Engineer: What surface of the target does the binder cover?

Analyst: The target is an allophanate hydrolase C-terminal domain-containing protein. The site spans largely hydrophobic strands and neighbouring helices and loops, and includes two arginines. All structures here are modelled, and their effects on binding are computed rather than measured.

Engineer: The target sequence is: MTLMFFNGGAMRGEPLHHLLEGAPFVAEAKTAPKYRFYAVGDQCPALYPVSHGGAAVIGEVYDVSLDDLRDKVLPSEPHELELGVVELADGSSAFAMLLRRPYTSHVALRDITDVGDWRAYKASA

The 73-residue starting minibinder is: SVLKELIDTYEEYVKTGDVEKFVEDLEEALEKTDDLRIASLILNGIFNWSSPSFLKSFYKYAKWLYERELANQ

Predicted starting complex, target first:
Amino acid sequence: MTLMFFNGGAMRGEPLHHLLEGAPFVAEAKTAPKYRFYAVGDQCPALYPVSHGGAAVIGEVYDVSLDDLRDKVLPSEPHELELGVVELADGSSAFAMLLRRPYTSHVALRDITDVGDWRAYKASA
Amino acid sequence: SVLKELIDTYEEYVKTGDVEKFVEDLEEALEKTDDLRIASLILNGIFNWSSPSFLKSFYKYAKWLYERELANQ
């Protein structure tokens, strides 16, 4: 069982959800309160781990095979993101896409940590 | 260990430029680990081999994890 936390376009009702066809939905979840949350070019969300000043971010957990992760999920992700591991609110760990460190000062970032939910952010934009 | 394999794989790639072998070796290493951090590092290497700056970060992080592994023995 390979758990991945999704907080953007692959969630239910979002444009890229078809990438998770065949991957069992496990749960709605939040991260531990250890992350900042960004809109990257207003096109995709990104998590970034911090030592302080973080919040919980809302998302969904799926059971994604390593083959599907390699062949379907990762090829669809933007260059600004890389695969990492996050702590969930229940103390468990899951794969998730993280903002790459060089892009943390990129001018196209909007800090949306106070919203903490991509679907809510998109609805309010 | 799998981390030592990652380190060795990068160092060989720098010497040879053999992308096919680099990717093949990382795919083999992926089958050997159940540690999510190590798996994520391997997958990042596979997808970002064409970025020299990213691969330097990959190597630095693999070495950092390996040093911690040795310190815990």

Each step modifies the best design so far. Is S40F, in binder helix 3, likely to strengthen binding?

Analyst: No, it probably weakens it. A small polar side chain becomes a bulky ring, but neither version has a reliable placement on the target, so contacts cannot explain the loss. Serine stays.

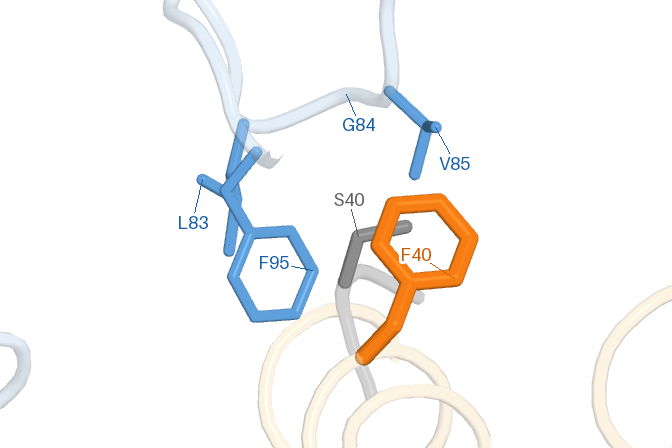
S40F near target L83, G84, V85 and F95, with the old side chain gray, the new one orange and target residues blue. Throughout, dashed lines are the polar contacts of just the one model drawn; the text follows the consensus of the predictions, so the two can differ.

Engineer: Are L36I and S40V in helix 3, with F54E in helix 4, a gain or a loss?

Analyst: A predicted loss, so all three are dropped. They put two beta-branched residues in a helix and exchange a ring for an acid. The binder's placement remains uncertain, and no single replacement can be blamed.

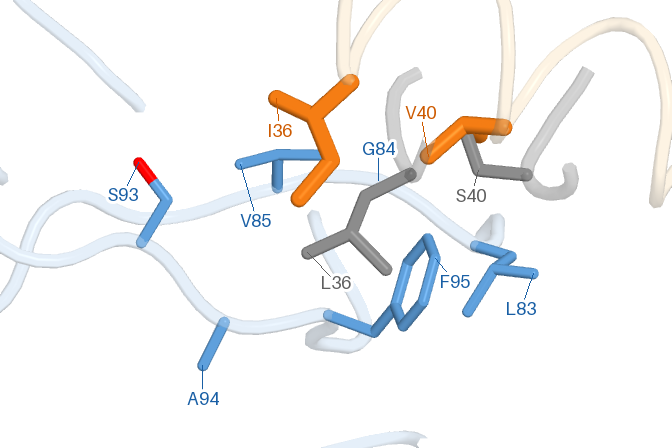
L36I and S40V near target L83, V85, S93 and F95.

Engineer: If A39Q is made in helix 3, does binding suffer?

Analyst: No, it is predicted to improve. The binder now takes a well-defined position, with Q39 against target L66 and F95. Glutamine's longer chain plausibly reaches hydrophobic surface that alanine cannot. A39Q is carried forward.

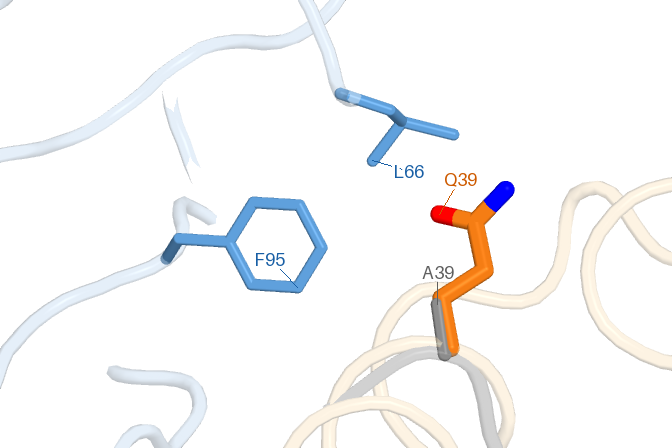
A39Q with target L66 and F95.

Engineer: Relative to the best design so far, is L36P tighter or looser?

Analyst: Much looser, by prediction. L36 rests on target strand residues V85, S93, A94 and F95, whereas the proline variant has no dependable binding mode. Proline has less reach and lacks a backbone NH, so it may both uncover this patch and disturb the helix. Leucine stays.

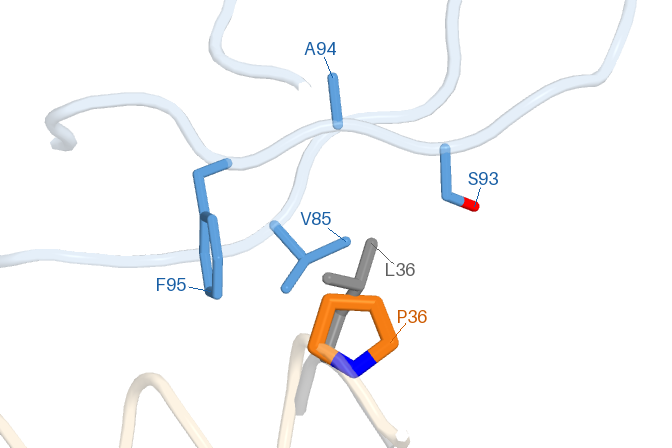
L36P laid onto the earlier design's pose, with target V85, S93, A94 and F95.

Engineer: Does N48D, in helix 3, weaken binding?

Analyst: No, it greatly strengthens predicted binding. N48 hydrogen-bonds to R100 in a target loop, and aspartate makes that a salt bridge. The side chains have nearly the same shape, so complementary charge is the likely reason. Binder S40 also gains contact with target G84, and binder F54 with target Y103. N48D is kept.

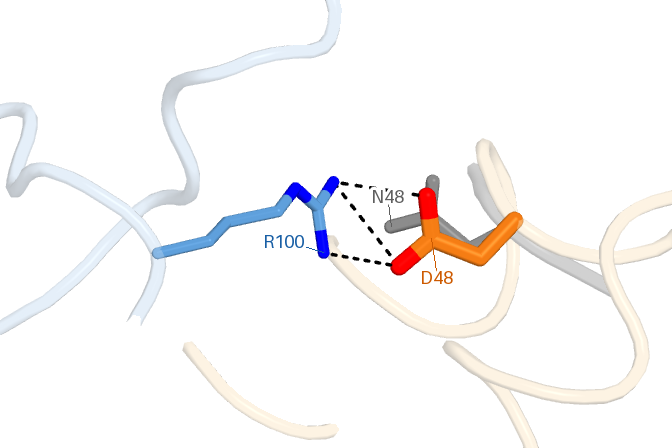
N48D with target R100.

Engineer: Are E27W in helix 2, N44H in helix 3 and F54W together likely to strengthen binding?

Analyst: No, they probably weaken it greatly, and the binder's placement becomes uncertain. Beforehand, E27 has no consistent contact, N44 touches target L83 and hydrogen-bonds to its backbone, and F54 lies against target R100 and Y103. Larger side chains could spoil either fit, but their effects cannot be separated. None is kept.

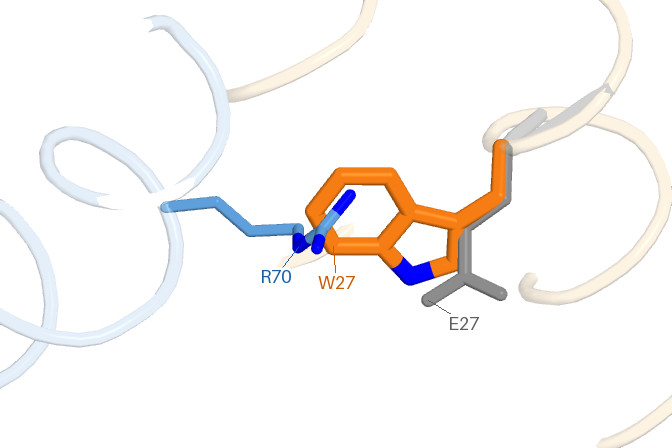
E27W laid onto the earlier design's pose, with target R70.

Engineer: Is F54E alone a gain or a loss?

Analyst: A large predicted loss. Glutamate still touches target R100 and even forms a salt bridge with it, but loses target Y103. A ring lying against arginine and tyrosine seems worth more here than another charge pair. F54 stays.

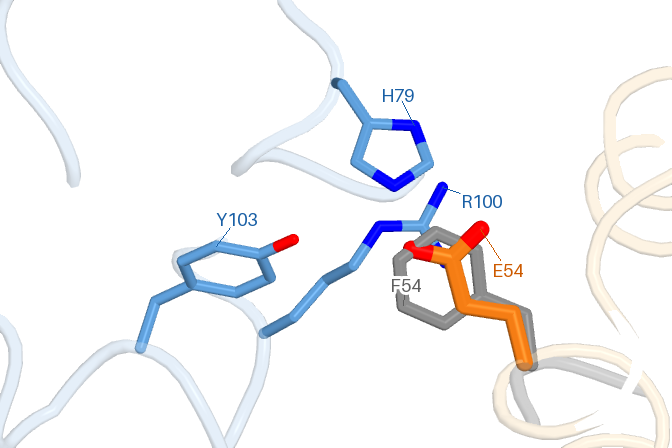
F54E with target H79, R100 and Y103.

Engineer: With L36R, does binding suffer?

Analyst: Yes, it is predicted to suffer badly. Arginine keeps contact with target F95 and hydrogen-bonds to the side chain and backbone of target S93, but gives up target V85. Binder S40 also loses target G84. The new bonds may not repay the cost of putting a long, charged group on a hydrophobic patch. L36 stays.

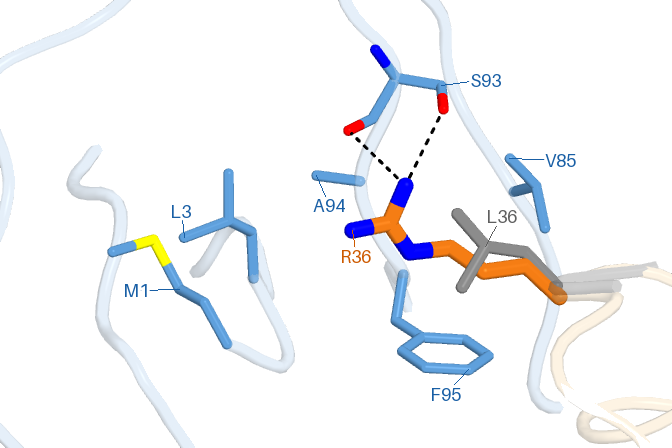
L36R with target V85, S93, A94 and F95.

Engineer: Is the variant with L36F, S40V and F47M, all in helix 3, tighter or looser?

Analyst: Far looser in the prediction. F36 keeps target V85 and F95 but loses S93, while V40 touches target L83, G84 and F95 as serine does. Of the target residues F47 covers, R70, L74 and P75, methionine retains only L74. Binder Q39 loses target L66 and F95, while binder E27 and I46 meet target R70, E27 through a salt bridge. This suggests a shifted binder, with no single cause identifiable. The set is dropped.

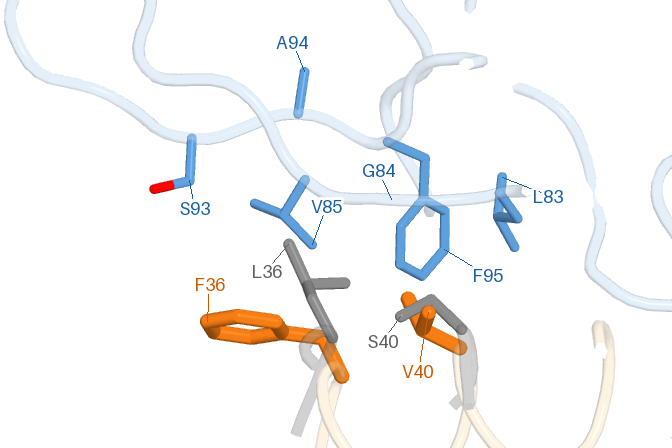
S40V and L36F with target L83, G84, V85, S93 and F95.

Engineer: Does combining E28K in helix 2 with S40A and F47R weaken binding?

Analyst: No, predicted binding strengthens. K28, like the glutamate before it, has no lasting target contact. A40 keeps target L83 and F95 but loses G84. R47 gives up target R70 and P75, stays against L74, and hydrogen-bonds to the target backbone at L74, E77 and L81. Arginine suits backbone carbonyls, although here it sits near the like charge of target R100. Binder I46 gains target R70, and binder L43 loses target L74. All three replacements go forward, though this step alone cannot assign credit.

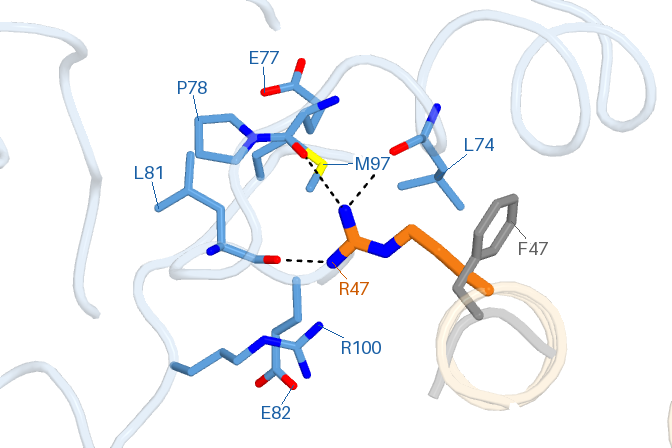
F47R with target L74, E77, L81 and R100.

Engineer: Are N44H and I46W in helix 3, plus F54N, likely to strengthen binding?

Analyst: No, they probably weaken it sharply. H44 loses the contact and backbone hydrogen bond with target L83, only grazing target E82 and R100. W46 touches target R70 as isoleucine does, and N54 keeps target R100 but loses Y103. Binder R47 also stops resting against target L74. Any of these losses could matter, and nothing is kept.

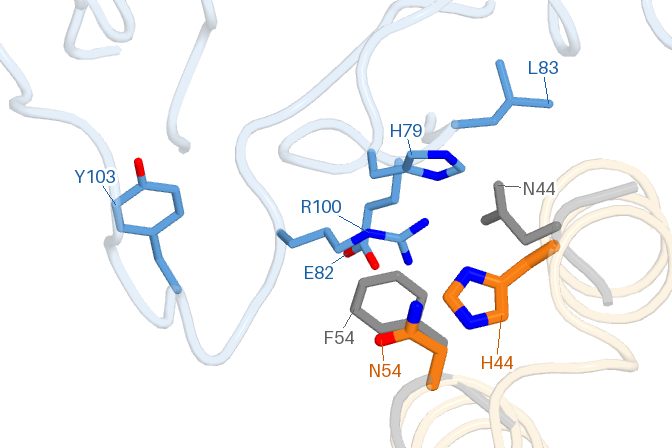
F54N and N44H with target E82, L83, R100 and Y103.

Engineer: Is R47N a gain or a loss?

Analyst: Seemingly neither; the prediction is a wash. Asparagine still touches target L74 but lacks arginine's backbone hydrogen bonds. Removing the repulsion with target R100 may compensate. R47 stays.

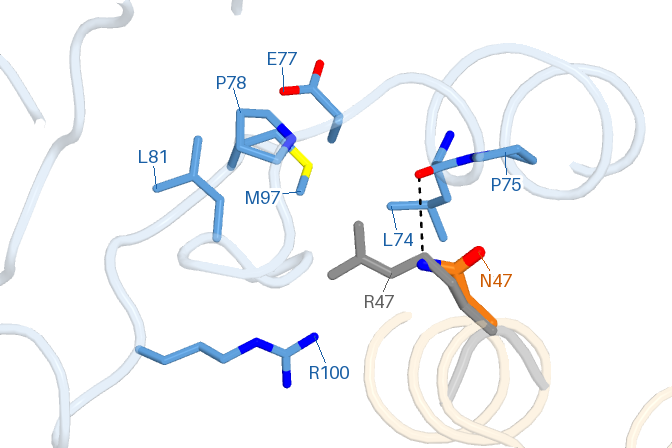
R47N with target L74, E77, L81 and R100.

Engineer: If R47F restores the original ring, does binding suffer?

Analyst: Yes, it is expected to. Phenylalanine covers target R70, L74 and P75 again, but its ring cannot make the backbone hydrogen bonds. Binder L43 regains target L74, while binder L30 and I46 lose target L66 and R70, respectively. This isolated reversal suggests that F47R contributes to the earlier combined gain. R47 stays.

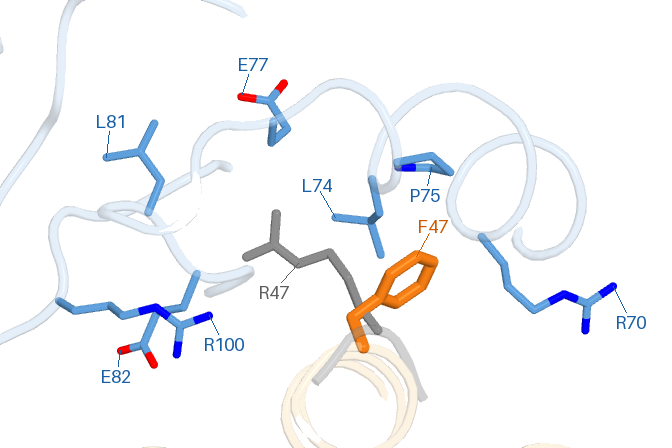
R47F with target R70, L74, P75, E77 and L81.

Engineer: Against the best design so far, is F54T tighter or looser?

Analyst: Looser, as modelled. Threonine only brushes target R100 and misses Y103. As with glutamate, losing the ring's broad contact is the likely cost, so F54 remains.

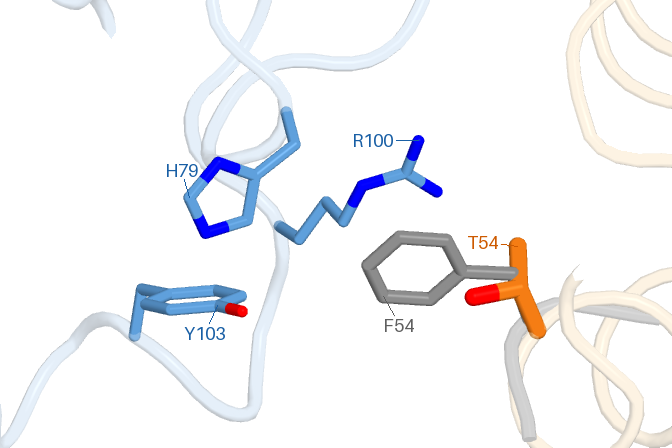
F54T with target H79, R100 and Y103.

Engineer: Does R47Q weaken binding?

Analyst: No, predicted binding looks unaffected. Glutamine trades arginine's hydrogen bonds for one to the backbone of target R70, and lies against target L74 and P75. Together with asparagine, it suggests that positive charge is optional here. With no gain, R47 stays.

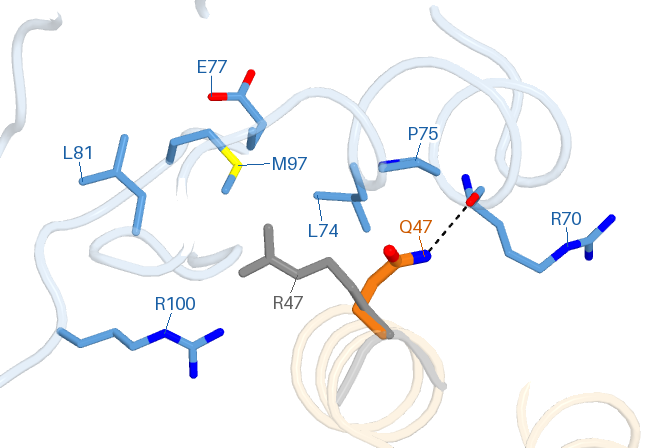
R47Q with target R70, L74, P75 and R100.

Engineer: Is R47Y likely to strengthen binding?

Analyst: No, it probably weakens it a great deal. Tyrosine touches target L74 and P75 without the backbone hydrogen bonds, although binder A40 gains target G84. This spot appears to prefer flexible polar groups to rigid rings, but the contacts do not explain why tyrosine fares worse than phenylalanine. It is dropped.

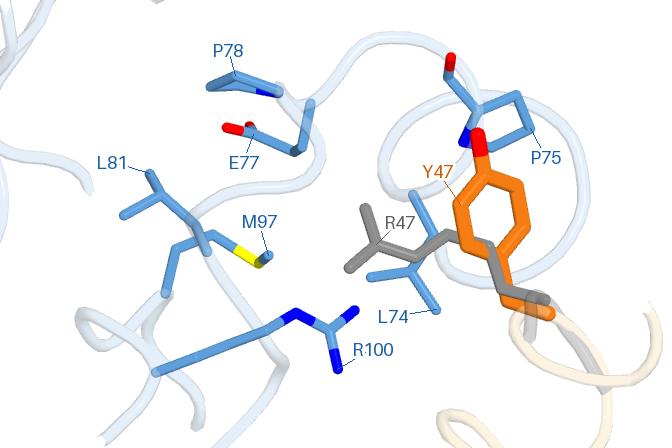
R47Y with target L74, P75, E77 and L81.

Engineer: Is A40F a gain or a loss?

Analyst: A large predicted loss. Alanine's methyl group sits against target L83 and F95, and with phenylalanine no convincing complex emerges. The helix probably lies too close to the target's strands to admit a ring, consistent with S40F. A40 stays.

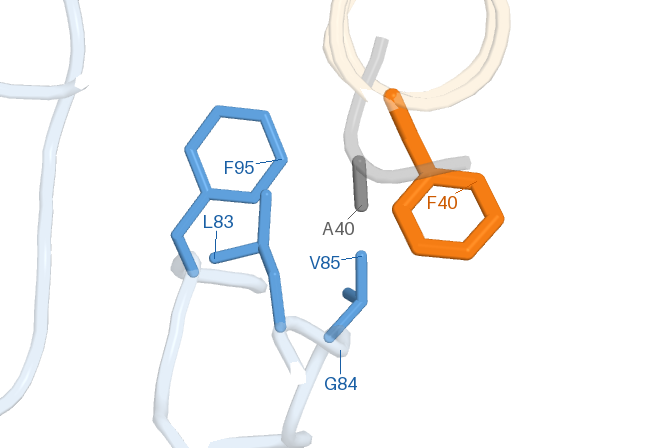
A40F with target L83, G84, V85 and F95.

Engineer: With L36Q, does binding suffer?

Analyst: No, it is predicted to hold steady. Glutamine keeps target F95 but loses V85 and S93, while binder A40 gains target G84. Losing target V85 is therefore unlikely to explain L36R by itself; arginine's charge or length is more plausible. L36 is retained.

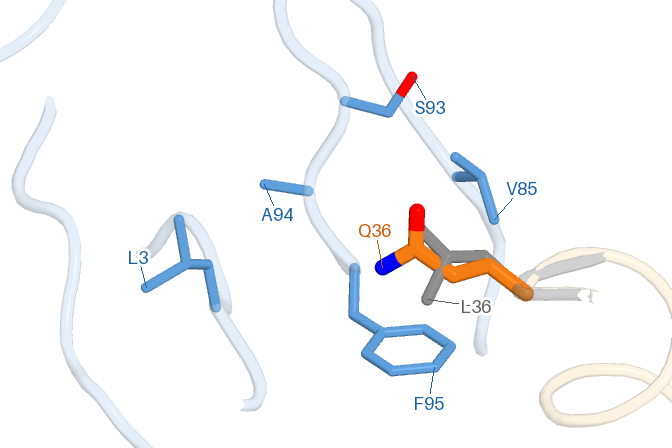
L36Q with target V85, S93, A94 and F95.

Engineer: Which design is best overall?

Analyst: The one carrying E28K, A39Q, S40A, F47R and N48D. It is predicted to bind far better than the start, with a confidently modelled interface. Its sequence is: SVLKELIDTYEEYVKTGDVEKFVEDLEKALEKTDDLRIQALILNGIRDWSSPSFLKSFYKYAKWLYERELANQ

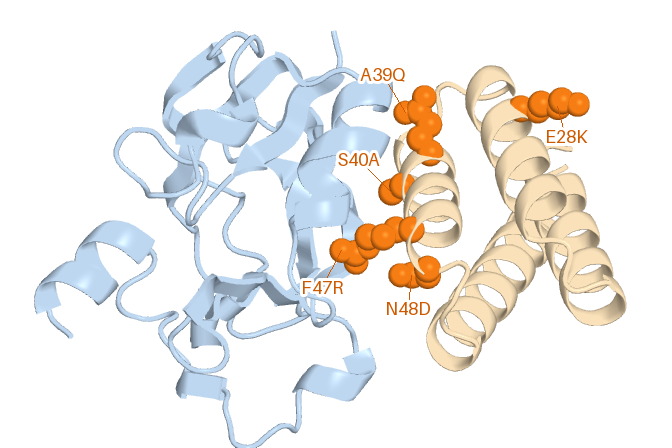
The whole final complex, with the target pale blue, the binder pale orange and side chains that differ from the start as orange spheres.

Engineer: What does this target want from a binder?

Analyst: The predictions favor a helix laid closely across its hydrophobic surface, with polar groups meeting the backbone and charge alongside. Binder helix 3 carries most of the interface. Around target F95, the preference is for an uncharged, medium-sized residue at binder position 36, such as leucine or glutamine, for glutamine's reach at 39, and for a small residue at 40.

Binder L43 contacts target L69, R70 and L83, binder N44 bonds to the backbone of target L83, and binder L30 and I46 meet target L66 and R70, respectively. None of these is replaced alone, so their requirements are less certain.

Further along, the predictions favor arginine, glutamine or asparagine at binder position 47, aspartate at 48 to pair with target R100, and phenylalanine at 54 against target R100 and Y103. In the binder, they argue against proline or arginine at 36, bulk at 40, aromatic rings at 47, and giving up the ring at 54, even for a salt bridge.